# Study questions: a nanobody against the putative transcriptional regulator MarR of Helicobacter mustelae

Target sequence, numbered sequentially: MEQSHTQESIAVLENNDIIKKIFAIEKKVRAIIVESLRQFDIGFEQAKLLMILEAHEQKSKEAIHAKRIAEILCKDKTTISRAIQVLEGKGLILCQKGSGDKRAIEISLTKEGKRLVGIVYNVKIHHIQKFHQHFTQEEKENLTRLLSHLLEILE

Starting nanobody, also numbered sequentially: QVKLEESGGGLVQAGGSLRLSCAASGSTAILLYIGWFRQAPGKEREFVADILLKNGAPYYADSVKGRFTIYRDNYKNTVYLQMNSLKPEDTAVYYCNAETFFGGIQYWGQGTQVTVSS

The two are predicted to dock like this:
Amino acid sequence: MEQSHTQESIAVLENNDIIKKIFAIEKKVRAIIVESLRQFDIGFEQAKLLMILEAHEQKSKEAIHAKRIAEILCKDKTTISRAIQVLEGKGLILCQKGSGDKRAIEISLTKEGKRLVGIVYNVKIHHIQKFHQHFTQEEKENLTRLLSHLLEILE
Amino acid sequence: QVKLEESGGGLVQAGGSLRLSCAASGSTAILLYIGWFRQAPGKEREFVADILLKNGAPYYADSVKGRFTIYRDNYKNTVYLQMNSLKPEDTAVYYCNAETFFGGIQYWGQGTQVTVSS
């Protein structure tokens, strides 16, 4: 009785790992992206900023303001300003005063910044292709549905 | 799998108003924003406005600032575009658009026609 109960408790703890697997997957994805950007010596958060710029440029010809980037990333102005200064210093983004609001700082990707974003996309495409090779369409749809449901109950 | 359904388009006189609606269904918890693009005949599709789902922050193209307002119903996953002081230049097919987090998948509606007569 006692020995069986202890073994059951240990087995439950060892088998209840969905959240642990989600964290492990996130860490692996983050590491893959950071490694692809090693030569640029930028971190994951800086890469996210560049990806936001690329996504914006795909949907609008107007340059994005630093304030909008801060809103998307849920970061204060000081944190975003520091990241922008680093990325501008590395030649990955261009900062200009807004044509309408002189105090607004407009941000865009440089040619080198676009090249860096391209490296990240190529790495993502490679891993997406590997994912497709290992999962059926039905399995992918089911996984997406279950993860979306998990997001909903955590709100 | 996100579906976007637009409504509210139509014919209106210059100076008039219309409200477009975009209802999102499916796996909407993964969306970063919902917004609007438009495309007039013979022109490139252009951004109009979007709203961040996390905090409700709106963002507008310069051409519509002060005339258009974007807002959402938090519990129905519906985003509205209130279009005031409409001009013939606003005539276009309006498309609802959404994007998932971090370089993610974009979703598009079928479009709703807005025609502004002189």
């Amino acid at each position: 009785m006692e020995q069986s109960h202890t073994q059951e408790s240990i087995a439950v703890l060892e088998n209840n790992d969905i959240i642990k697997k989600i964290f492990a997957i996130e860490k692996k994805v983050r590491a893959i992206i950071v490694e692809s950007l090693r030569q640029f010596d930028i971190g994951f958060e800086q890469a996210k900023l560049l990806m936001i710029l690329e996504a914006h440029e795909q949907k609008s010809k107007e340059a994005i303001h630093a304030k909008r980037i801060a809103e998307i990333l849920c970061k204060d102005k000081t944190t975003i300003s520091r990241a922008i200064q680093v990325l501008e210093g590395k030649g990955l983004i261009l900062c200009q005063k807004g044509s309408g609001d002189k105090r607004a700082i407009e941000i865009s990707l440089t040619k080198e910044g676009k090249r860096l974003v391209g490296i990240v996309y190529n790495v993502k495409i490679h891993h997406i292709q590997k994912f497709h090779q290992h999962f059926t369409q039905e399995e992918k749809e089911n996984l997406t549905r279950l993860l979306s449901h998990l997001l909903e109950i955590l709100e | 799998q996100v579906k976007l359904e637009e409504s509210g388009g139509g014919l209106v006189q210059a100076g008039g108003s219309l409200r477009l609606s975009c209802a999102a269904s499916g796996s909407t918890a993964i969306l970063l924003y919902i917004g609007w693009f438009r495309q007039a005949p013979g022109k490139e599709r252009e951004f109009v406005a979007d709203i961040l789902l996390k905090n409700g922050a709106p963002y507008y193209a310069d051409s519509v600032k002060g005339r258009f307002t974007i807002y959402r119903d938090n519990y129905k996953n519906t985003v509205y575009l209130q279009m005031n002081s409409l001009k013939p230049e606003d005539t276009a097919v309006y498309y609802c658009n959404a994007e998932t987090f971090f370089g993610g998948i974009q979703y598009w509606g079928q479009g709703t026609q807005v025609t502004v007569s002189s």

Every structure and binding outcome described here is computed, not measured in an experiment.

## 1. Ile30Tyr/Ile51Pro

Q: The parent sequence is always the best design so far, here the starting nanobody. What are Ile30Tyr in CDR1 and Ile51Pro in CDR2 likely to do to binding?

A: Likely diminish it, and by a wide margin in the prediction. The parent sequence stays as it is. In its model, the binder's Ile30 only grazes the target's Leu151, and Ile51 only grazes the target's Arg68, so there is little direct contact to lose. The variant has no reliably modelled placement on the target. One possible reason is that proline stiffens the backbone and may disturb CDR2, but the two changes come together and neither can be blamed alone.

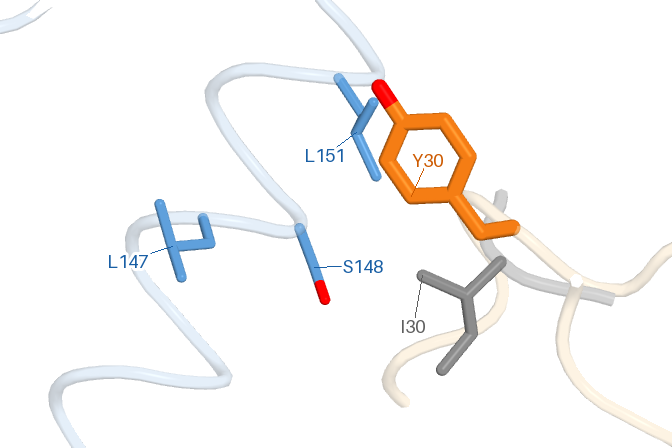
Ile30Tyr, laid onto the earlier design's pose, with the old side chain in gray, the new one in orange and the target's Leu147, Ser148 and Leu151 in blue. These views use one predicted model apiece and draw its polar contacts as dashes; the text follows the consensus of the predictions, so the two can differ.

## 2. Ala57Ser

Q: Could Ala57Ser, in CDR2, cost the binder some of its grip on the target?

A: No, the grip is predicted to stay about as before. With no gain to show, the change is not carried forward. The binder's Ala57 makes a hydrogen bond to the target's Arg68 through its backbone, and its small side chain rests against Glu71. Ser57 keeps the backbone bond and adds side-chain hydrogen bonds to Arg68 and Glu71. Elsewhere, the binder's Leu32 loses its packing on the target's Ile72, which may offset the new bonds. Serine is also nearly as small as alanine, so it plausibly fits the same space.

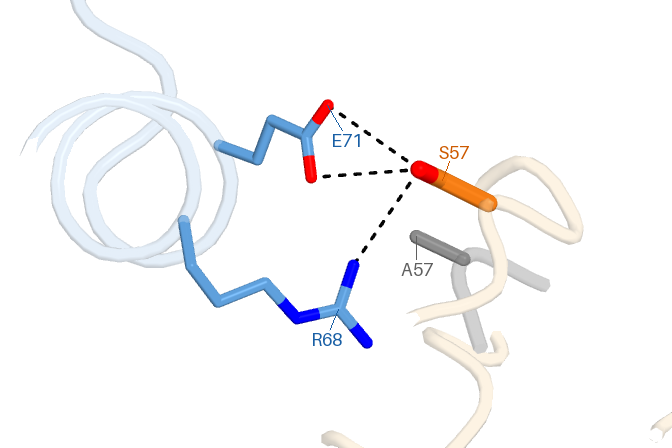
Ala57Ser beside the target's Arg68 and Glu71.

## 3. Ile30Gln/Ala57Ile

Q: How should the Ile30Gln/Ala57Ile variant, changed in CDR1 and CDR2, be ranked against the parent sequence in binding the target?

A: Below the parent sequence, according to the prediction, so neither change is kept. Ile30 has only a slight touch on the target's Leu151, whereas Ala57 holds Arg68 through its backbone and sits against Glu71. The model cannot place the variant with confidence, so the fate of those contacts is unknown. Isoleucine is much bulkier than alanine and may crowd position 57, though Ile30Gln could contribute too.

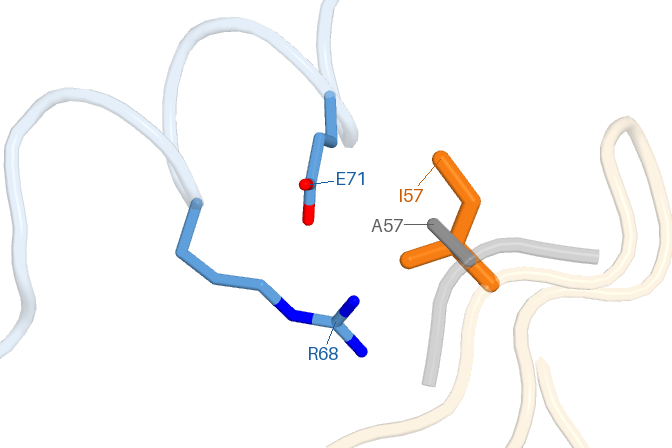
Ala57Ile beside the target's Arg68 and Glu71.

## 4. Lys54Gly/Phe102Val

Q: Predict the consequence of Lys54Gly in CDR2 and Phe102Val in CDR3 for target engagement.

A: Probably much weaker engagement, and the parent sequence remains in place. In the parent, the binder's Lys54 lies against the target's Cys74, while the ring of Phe102 covers Lys48 and Met51. Glycine has no side chain with which to replace the first contact, and valine offers less nonpolar surface for the second. That loss of surface is a reasonable inference for the large drop, but the variant's pose is uncertain and the pair does not show which change matters more.

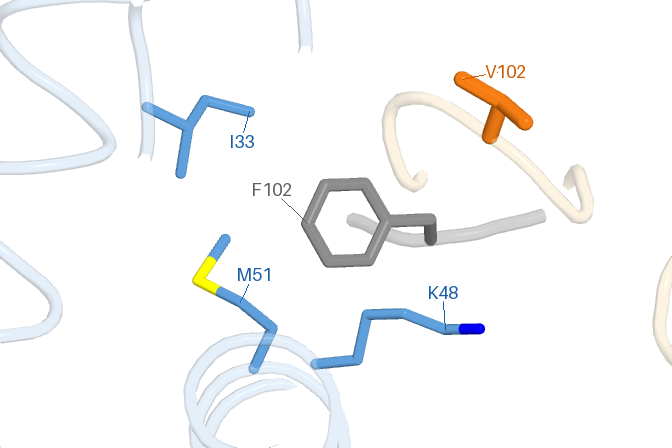
Phe102Val, laid onto the earlier design's pose, near the target's Ile33, Lys48 and Met51.

## 5. Lys54Ser/Thr100Ser

Q: Could you be kind and say whether, after Lys54Ser in CDR2 and Thr100Ser in CDR3, the binder attaches to the target better than before?

A: No, it is predicted to attach less well, and the variant is set aside. The binder's Thr100 has no lasting contact with the target in the parent model, while Lys54 packs against Cys74. Serine is far shorter than lysine and may fail to cover that spot. This makes Lys54Ser the likelier culprit, but the two changes are not separated and the new pose is not dependable.

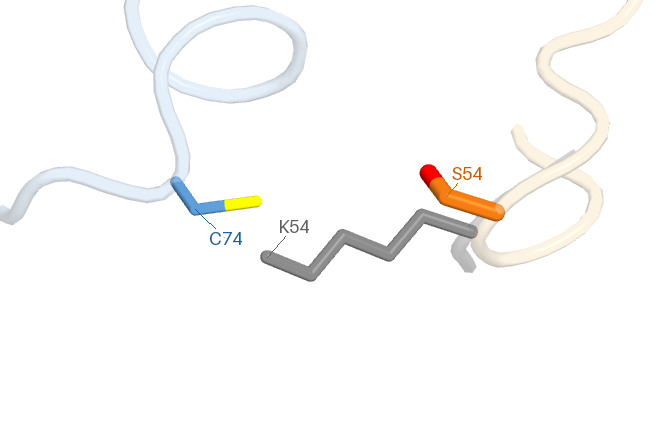
Lys54Ser beside the target's Cys74.

## 6. Ala57Met

Q: What's Ala57Met, a lone change in CDR2, likely to do to binding?

A: Likely diminish it, so alanine stays. Here the predicted loss belongs to a single change. Ala57 contributes its backbone hydrogen bond to the target's Arg68 and a small contact with Glu71. Methionine could in principle still offer the backbone bond, but its side chain is long and may not fit where alanine does. The model gives no trustworthy pose in which to check this.

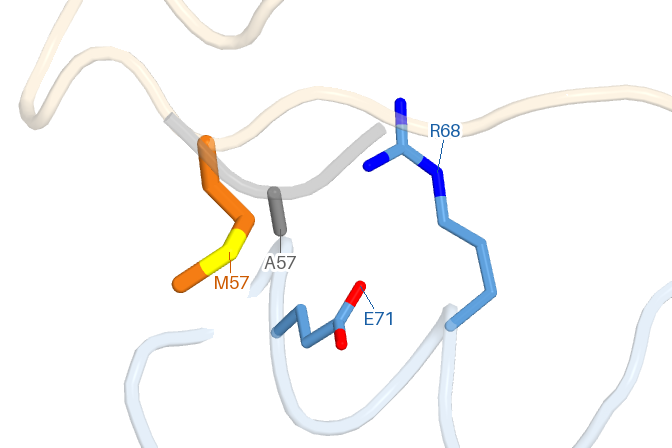
Ala57Met beside the target's Arg68 and Glu71.

## 7. Ser27Gly/Pro58Met/Gly103Ala

Q: Could Ser27Gly in CDR1, Pro58Met in CDR2 and Gly103Ala in CDR3 cost the binder some of its grip on the target?

A: Yes, the grip is expected to loosen, and none of the three changes is retained. All three binder residues sit at the margins of the parent interface: Ser27 brushes the target's Ser148, Pro58 brushes Arg68, and Gly103 comes near Tyr121 and Lys124. Such faint contacts do not explain the loss, and the variant's own pose is too uncertain to help. Which change is responsible remains open.

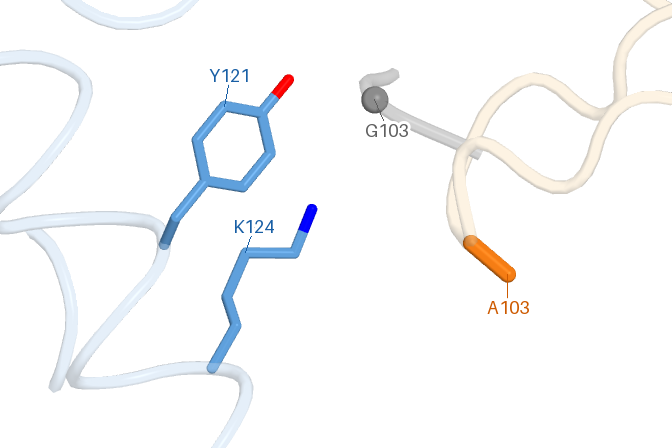
Gly103Ala, laid onto the earlier design's pose, near the target's Tyr121 and Lys124.

## 8. Gly104Asp

Q: How should the Gly104Asp variant, changed in CDR3, be ranked against the parent sequence in binding the target?

A: Above the parent sequence, in the prediction, and it becomes the new parent. Gly104 has no side chain and makes no steady contact with the target. Asp104 forms a salt bridge with the target's Lys124. A negative side chain facing a positive one is a natural explanation for the improvement, and because this is the only change, the predicted gain can be assigned to it.

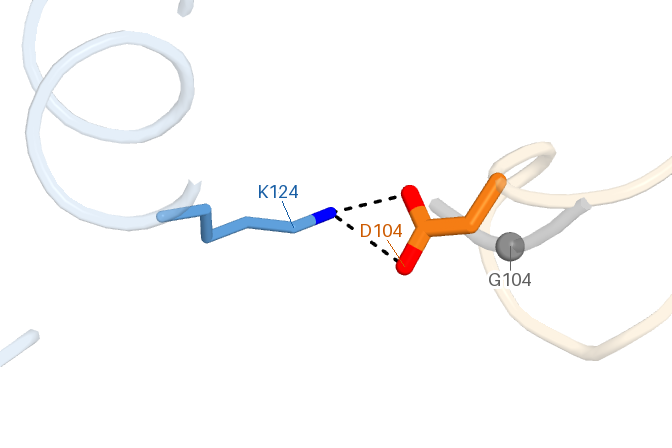
Gly104Asp beside the target's Lys124.

## 9. Lys54Arg/Pro58Ala/Tyr59Trp

Q: Predict the consequence of Lys54Arg, Pro58Ala and Tyr59Trp, all in CDR2, for target engagement.

A: Probably much weaker engagement, so the parent with Asp104 stands. In that parent, the binder's Lys54 packs on the target's Cys74, Pro58 lightly touches Arg68, and Tyr59 lies against His56 and Arg68. Arginine keeps lysine's positive charge and tryptophan keeps an aromatic ring, so loss of charge or aromaticity does not account for the result. With no firm pose and three changes at once, the cause stays unresolved.

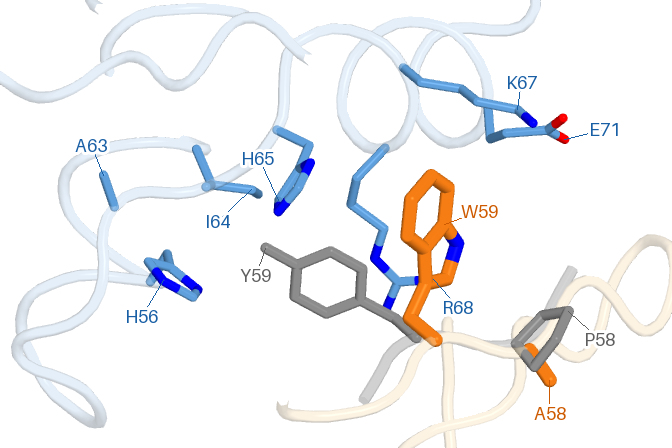
Tyr59Trp and Pro58Ala near the target's His56, Ala63, Ile64, His65, Lys67, Arg68 and Glu71.

## 10. Tyr59Trp/Phe102Leu/Asp104Glu

Q: Could you be kind and say whether, after Tyr59Trp in CDR2 and Phe102Leu/Asp104Glu in CDR3, the binder attaches to the target better than before?

A: Yes, it is predicted to attach better, and all three changes enter the parent sequence. Trp59 keeps the packing on the target's Arg68 but gives up His56. Leu102 still covers Met51 but loses Lys48 and Ile52. Glu104 preserves the salt bridge with Lys124, as its matching negative charge would suggest. These contacts show what is conserved rather than why the variant improves, so no single change earns the credit. The result does show that Trp59 can belong to a favorable combination, despite its place in the previous variant.

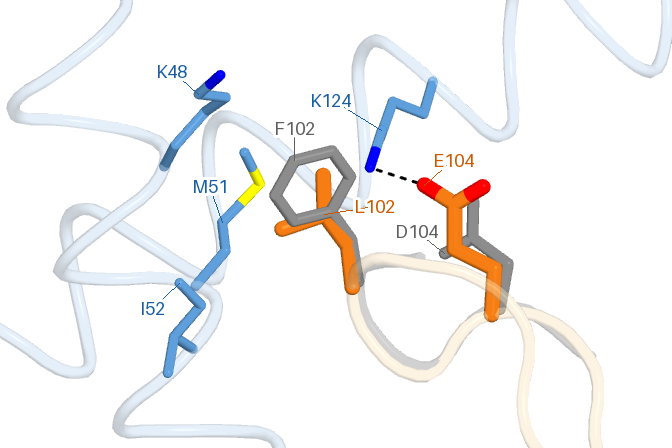
Phe102Leu and Asp104Glu near the target's Lys48, Met51, Ile52 and Lys124.

## 11. Asp50Trp/Leu52His/Ala57Gln

Q: What are Asp50Trp, Leu52His and Ala57Gln, all in CDR2, likely to do to binding?

A: Likely diminish it severely, leaving the parent unchanged. The three positions do substantial work in the parent model: Asp50 forms salt bridges with the target's Lys59 and Arg68, Leu52 packs on Arg68, Glu71 and Ile72, and Ala57 bonds to Arg68 through its backbone while resting on Glu71. Tryptophan cannot supply the negative charge of Asp50, a plausible contributor to the loss. The variant has no secure pose, and the shares of the three changes cannot be divided.

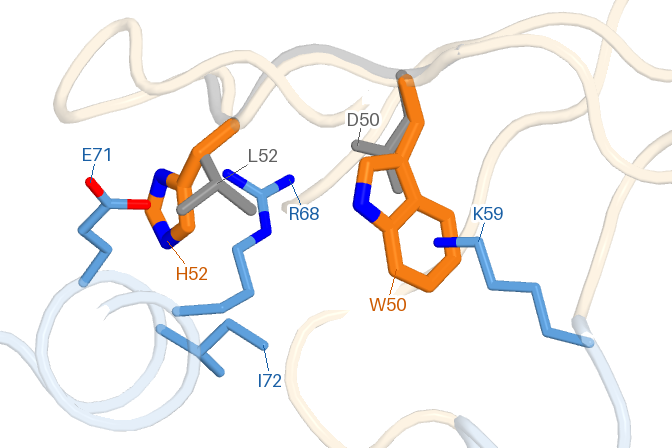
Leu52His and Asp50Trp, laid onto the earlier design's pose, near the target's Lys59, Arg68, Glu71 and Ile72.

## 12. Tyr33His/Leu52Val/Leu102Ile

Q: Could Tyr33His in CDR1, Leu52Val in CDR2 and Leu102Ile in CDR3 cost the binder some of its grip on the target?

A: Yes, the grip is predicted to loosen, and the parent sequence is kept. Tyr33 bonds to and packs on the target's Lys59, whereas His33 makes only passing contact with Lys59 and Ile72. Val52 retains Ile72 but loses Arg68 and Glu71, consistent with its smaller side chain. Ile102 still packs on Met51. Elsewhere, the binder's Asp50 loses its salt bridge with Lys59, and Trp59 gains packing on Lys67. The losses seem to outweigh the gains, but the changes cannot be judged separately.

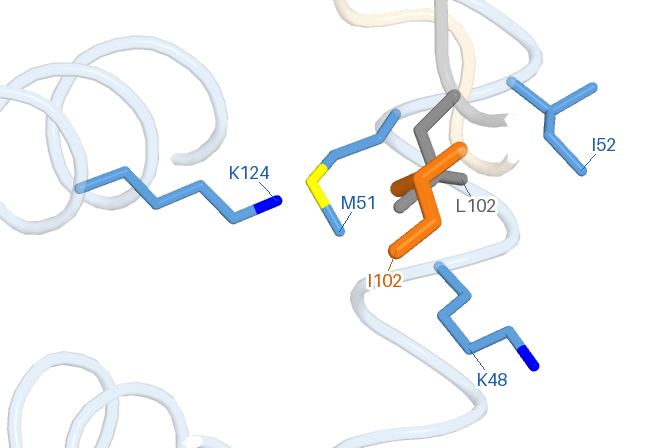
Leu102Ile near the target's Lys48, Met51, Ile52 and Lys124.

## 13. Asp50Tyr

Q: How should the Asp50Tyr variant, changed in CDR2, be ranked against the parent sequence in binding the target?

A: Far below the parent sequence, by the model's estimate, so aspartate remains. Asp50 forms salt bridges with two positive target residues, Lys59 and Arg68. Tyrosine is normally uncharged and cannot replace them, which probably explains much of the loss. The variant's pose is unreliable, but this is a lone change, so the large predicted penalty falls on position 50 itself.

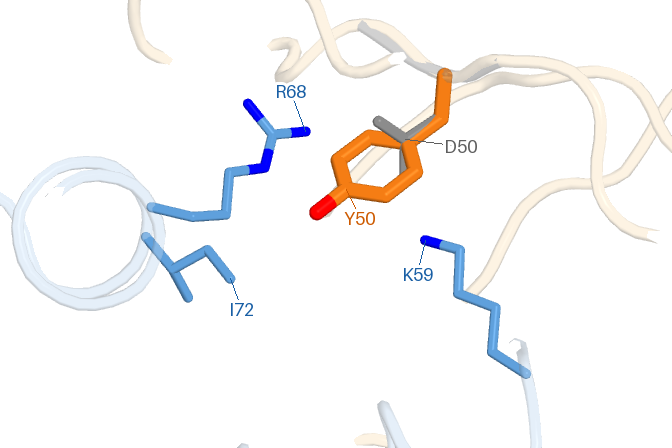
Asp50Tyr, laid onto the earlier design's pose, near the target's Lys59, Arg68 and Ile72.

## 14. Leu32Tyr/Gly56Asn

Q: Predict the consequence of Leu32Tyr in CDR1 and Gly56Asn in CDR2 for target engagement.

A: Probably stronger engagement, and both changes are carried forward. Leu32 packs on the target's Ile72; Tyr32 instead uses its side chain to hydrogen-bond with the backbone of Ile72. Tyrosine's polar hydroxyl group makes such a bond possible, which may help. Position 56 has no steady target contact before or after. Elsewhere, the binder's Ala29 gains packing on Glu155 and Phe101 on Ile52, while Tyr33 loses its packing on Lys59. Tyr32 has the clearer link to the interface, but the pair does not isolate its effect.

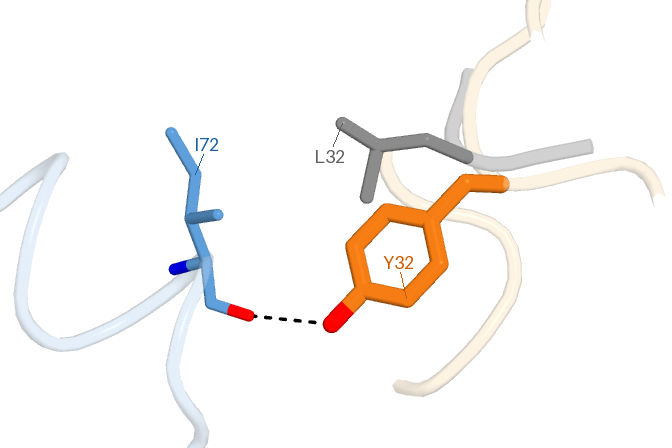
Leu32Tyr beside the target's Ile72.

## 15. Leu52Arg/Asn55Tyr/Pro58Glu

Q: Could you be kind and say whether, after Leu52Arg, Asn55Tyr and Pro58Glu in CDR2, the binder attaches to the target better than before?

A: No, it is predicted to attach far less well, and the parent sequence is retained. Leu52 packs on the target's Arg68, Glu71 and Ile72; Asn55 hydrogen-bonds through its side chain to the backbone of Glu71; Pro58 only skims Arg68 and Glu71. Replacing nonpolar Leu52 with charged arginine probably suits the contact with Ile72 poorly. The pose is unsettled, and the contribution of each change is unknown.

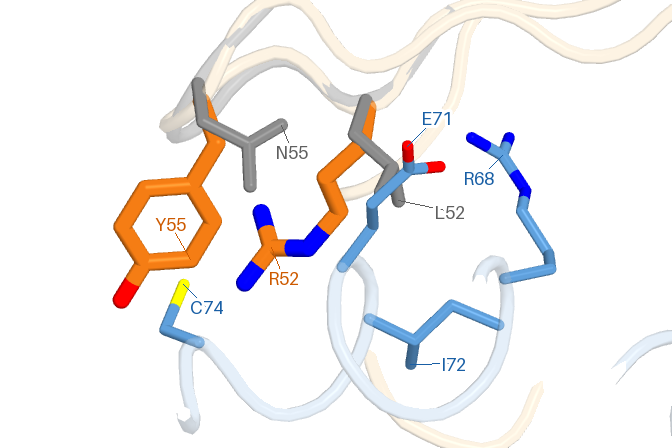
Leu52Arg and Asn55Tyr, laid onto the earlier design's pose, near the target's Arg68, Glu71, Ile72 and Cys74.

## The overall best design

The Leu32Tyr/Gly56Asn variant is the overall best. Relative to the starting nanobody it carries Leu32Tyr, Gly56Asn, Tyr59Trp, Phe102Leu and Gly104Glu, and its predicted binding is far better.

Final nanobody sequence: QVKLEESGGGLVQAGGSLRLSCAASGSTAILYYIGWFRQAPGKEREFVADILLKNNAPWYADSVKGRFTIYRDNYKNTVYLQMNSLKPEDTAVYYCNAETFLGEIQYWGQGTQVTVSS

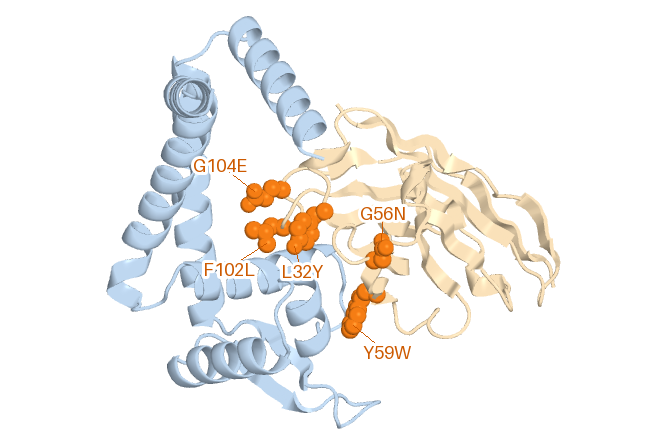
The whole final complex, with the target in pale blue, the binder in pale orange and the side chains that differ from the start as orange spheres.

## What this target wants from a binder

The predictions favor negative binder side chains opposite the target's positive residues. Asp50 answers Lys59 and Arg68, and losing it alone is predicted to be very costly. At position 104, an acid can reach Lys124: aspartate brings a predicted gain by itself, and glutamate keeps the salt bridge within a better combination.

Position 57 favors a small side chain. Serine is predicted to match alanine, methionine alone weakens binding, and isoleucine and glutamine appear only in weaker combinations. Leu52 provides nonpolar cover for Ile72 and also contacts Arg68 and Glu71; histidine, valine and arginine there all belong to losing variants, though never alone. Position 102 also favors a nonpolar side chain over Met51. Phenylalanine and leucine both serve in successful parents, while valine and isoleucine occur only in weaker combinations.

An aromatic residue at position 59 can pack on Arg68, and Tyr32 can bond to the backbone of Ile72, though neither Trp59 nor Tyr32 is tested alone. Keeping Lys54 against Cys74 and Asn55 bonded to the backbone of Glu71 is the cautious choice, since their replacements appear only in losing combinations. The clearest things to avoid are removing the negative charge at position 50 and placing a long side chain at position 57. Proline at position 51 is also suspect, but its effect is not isolated.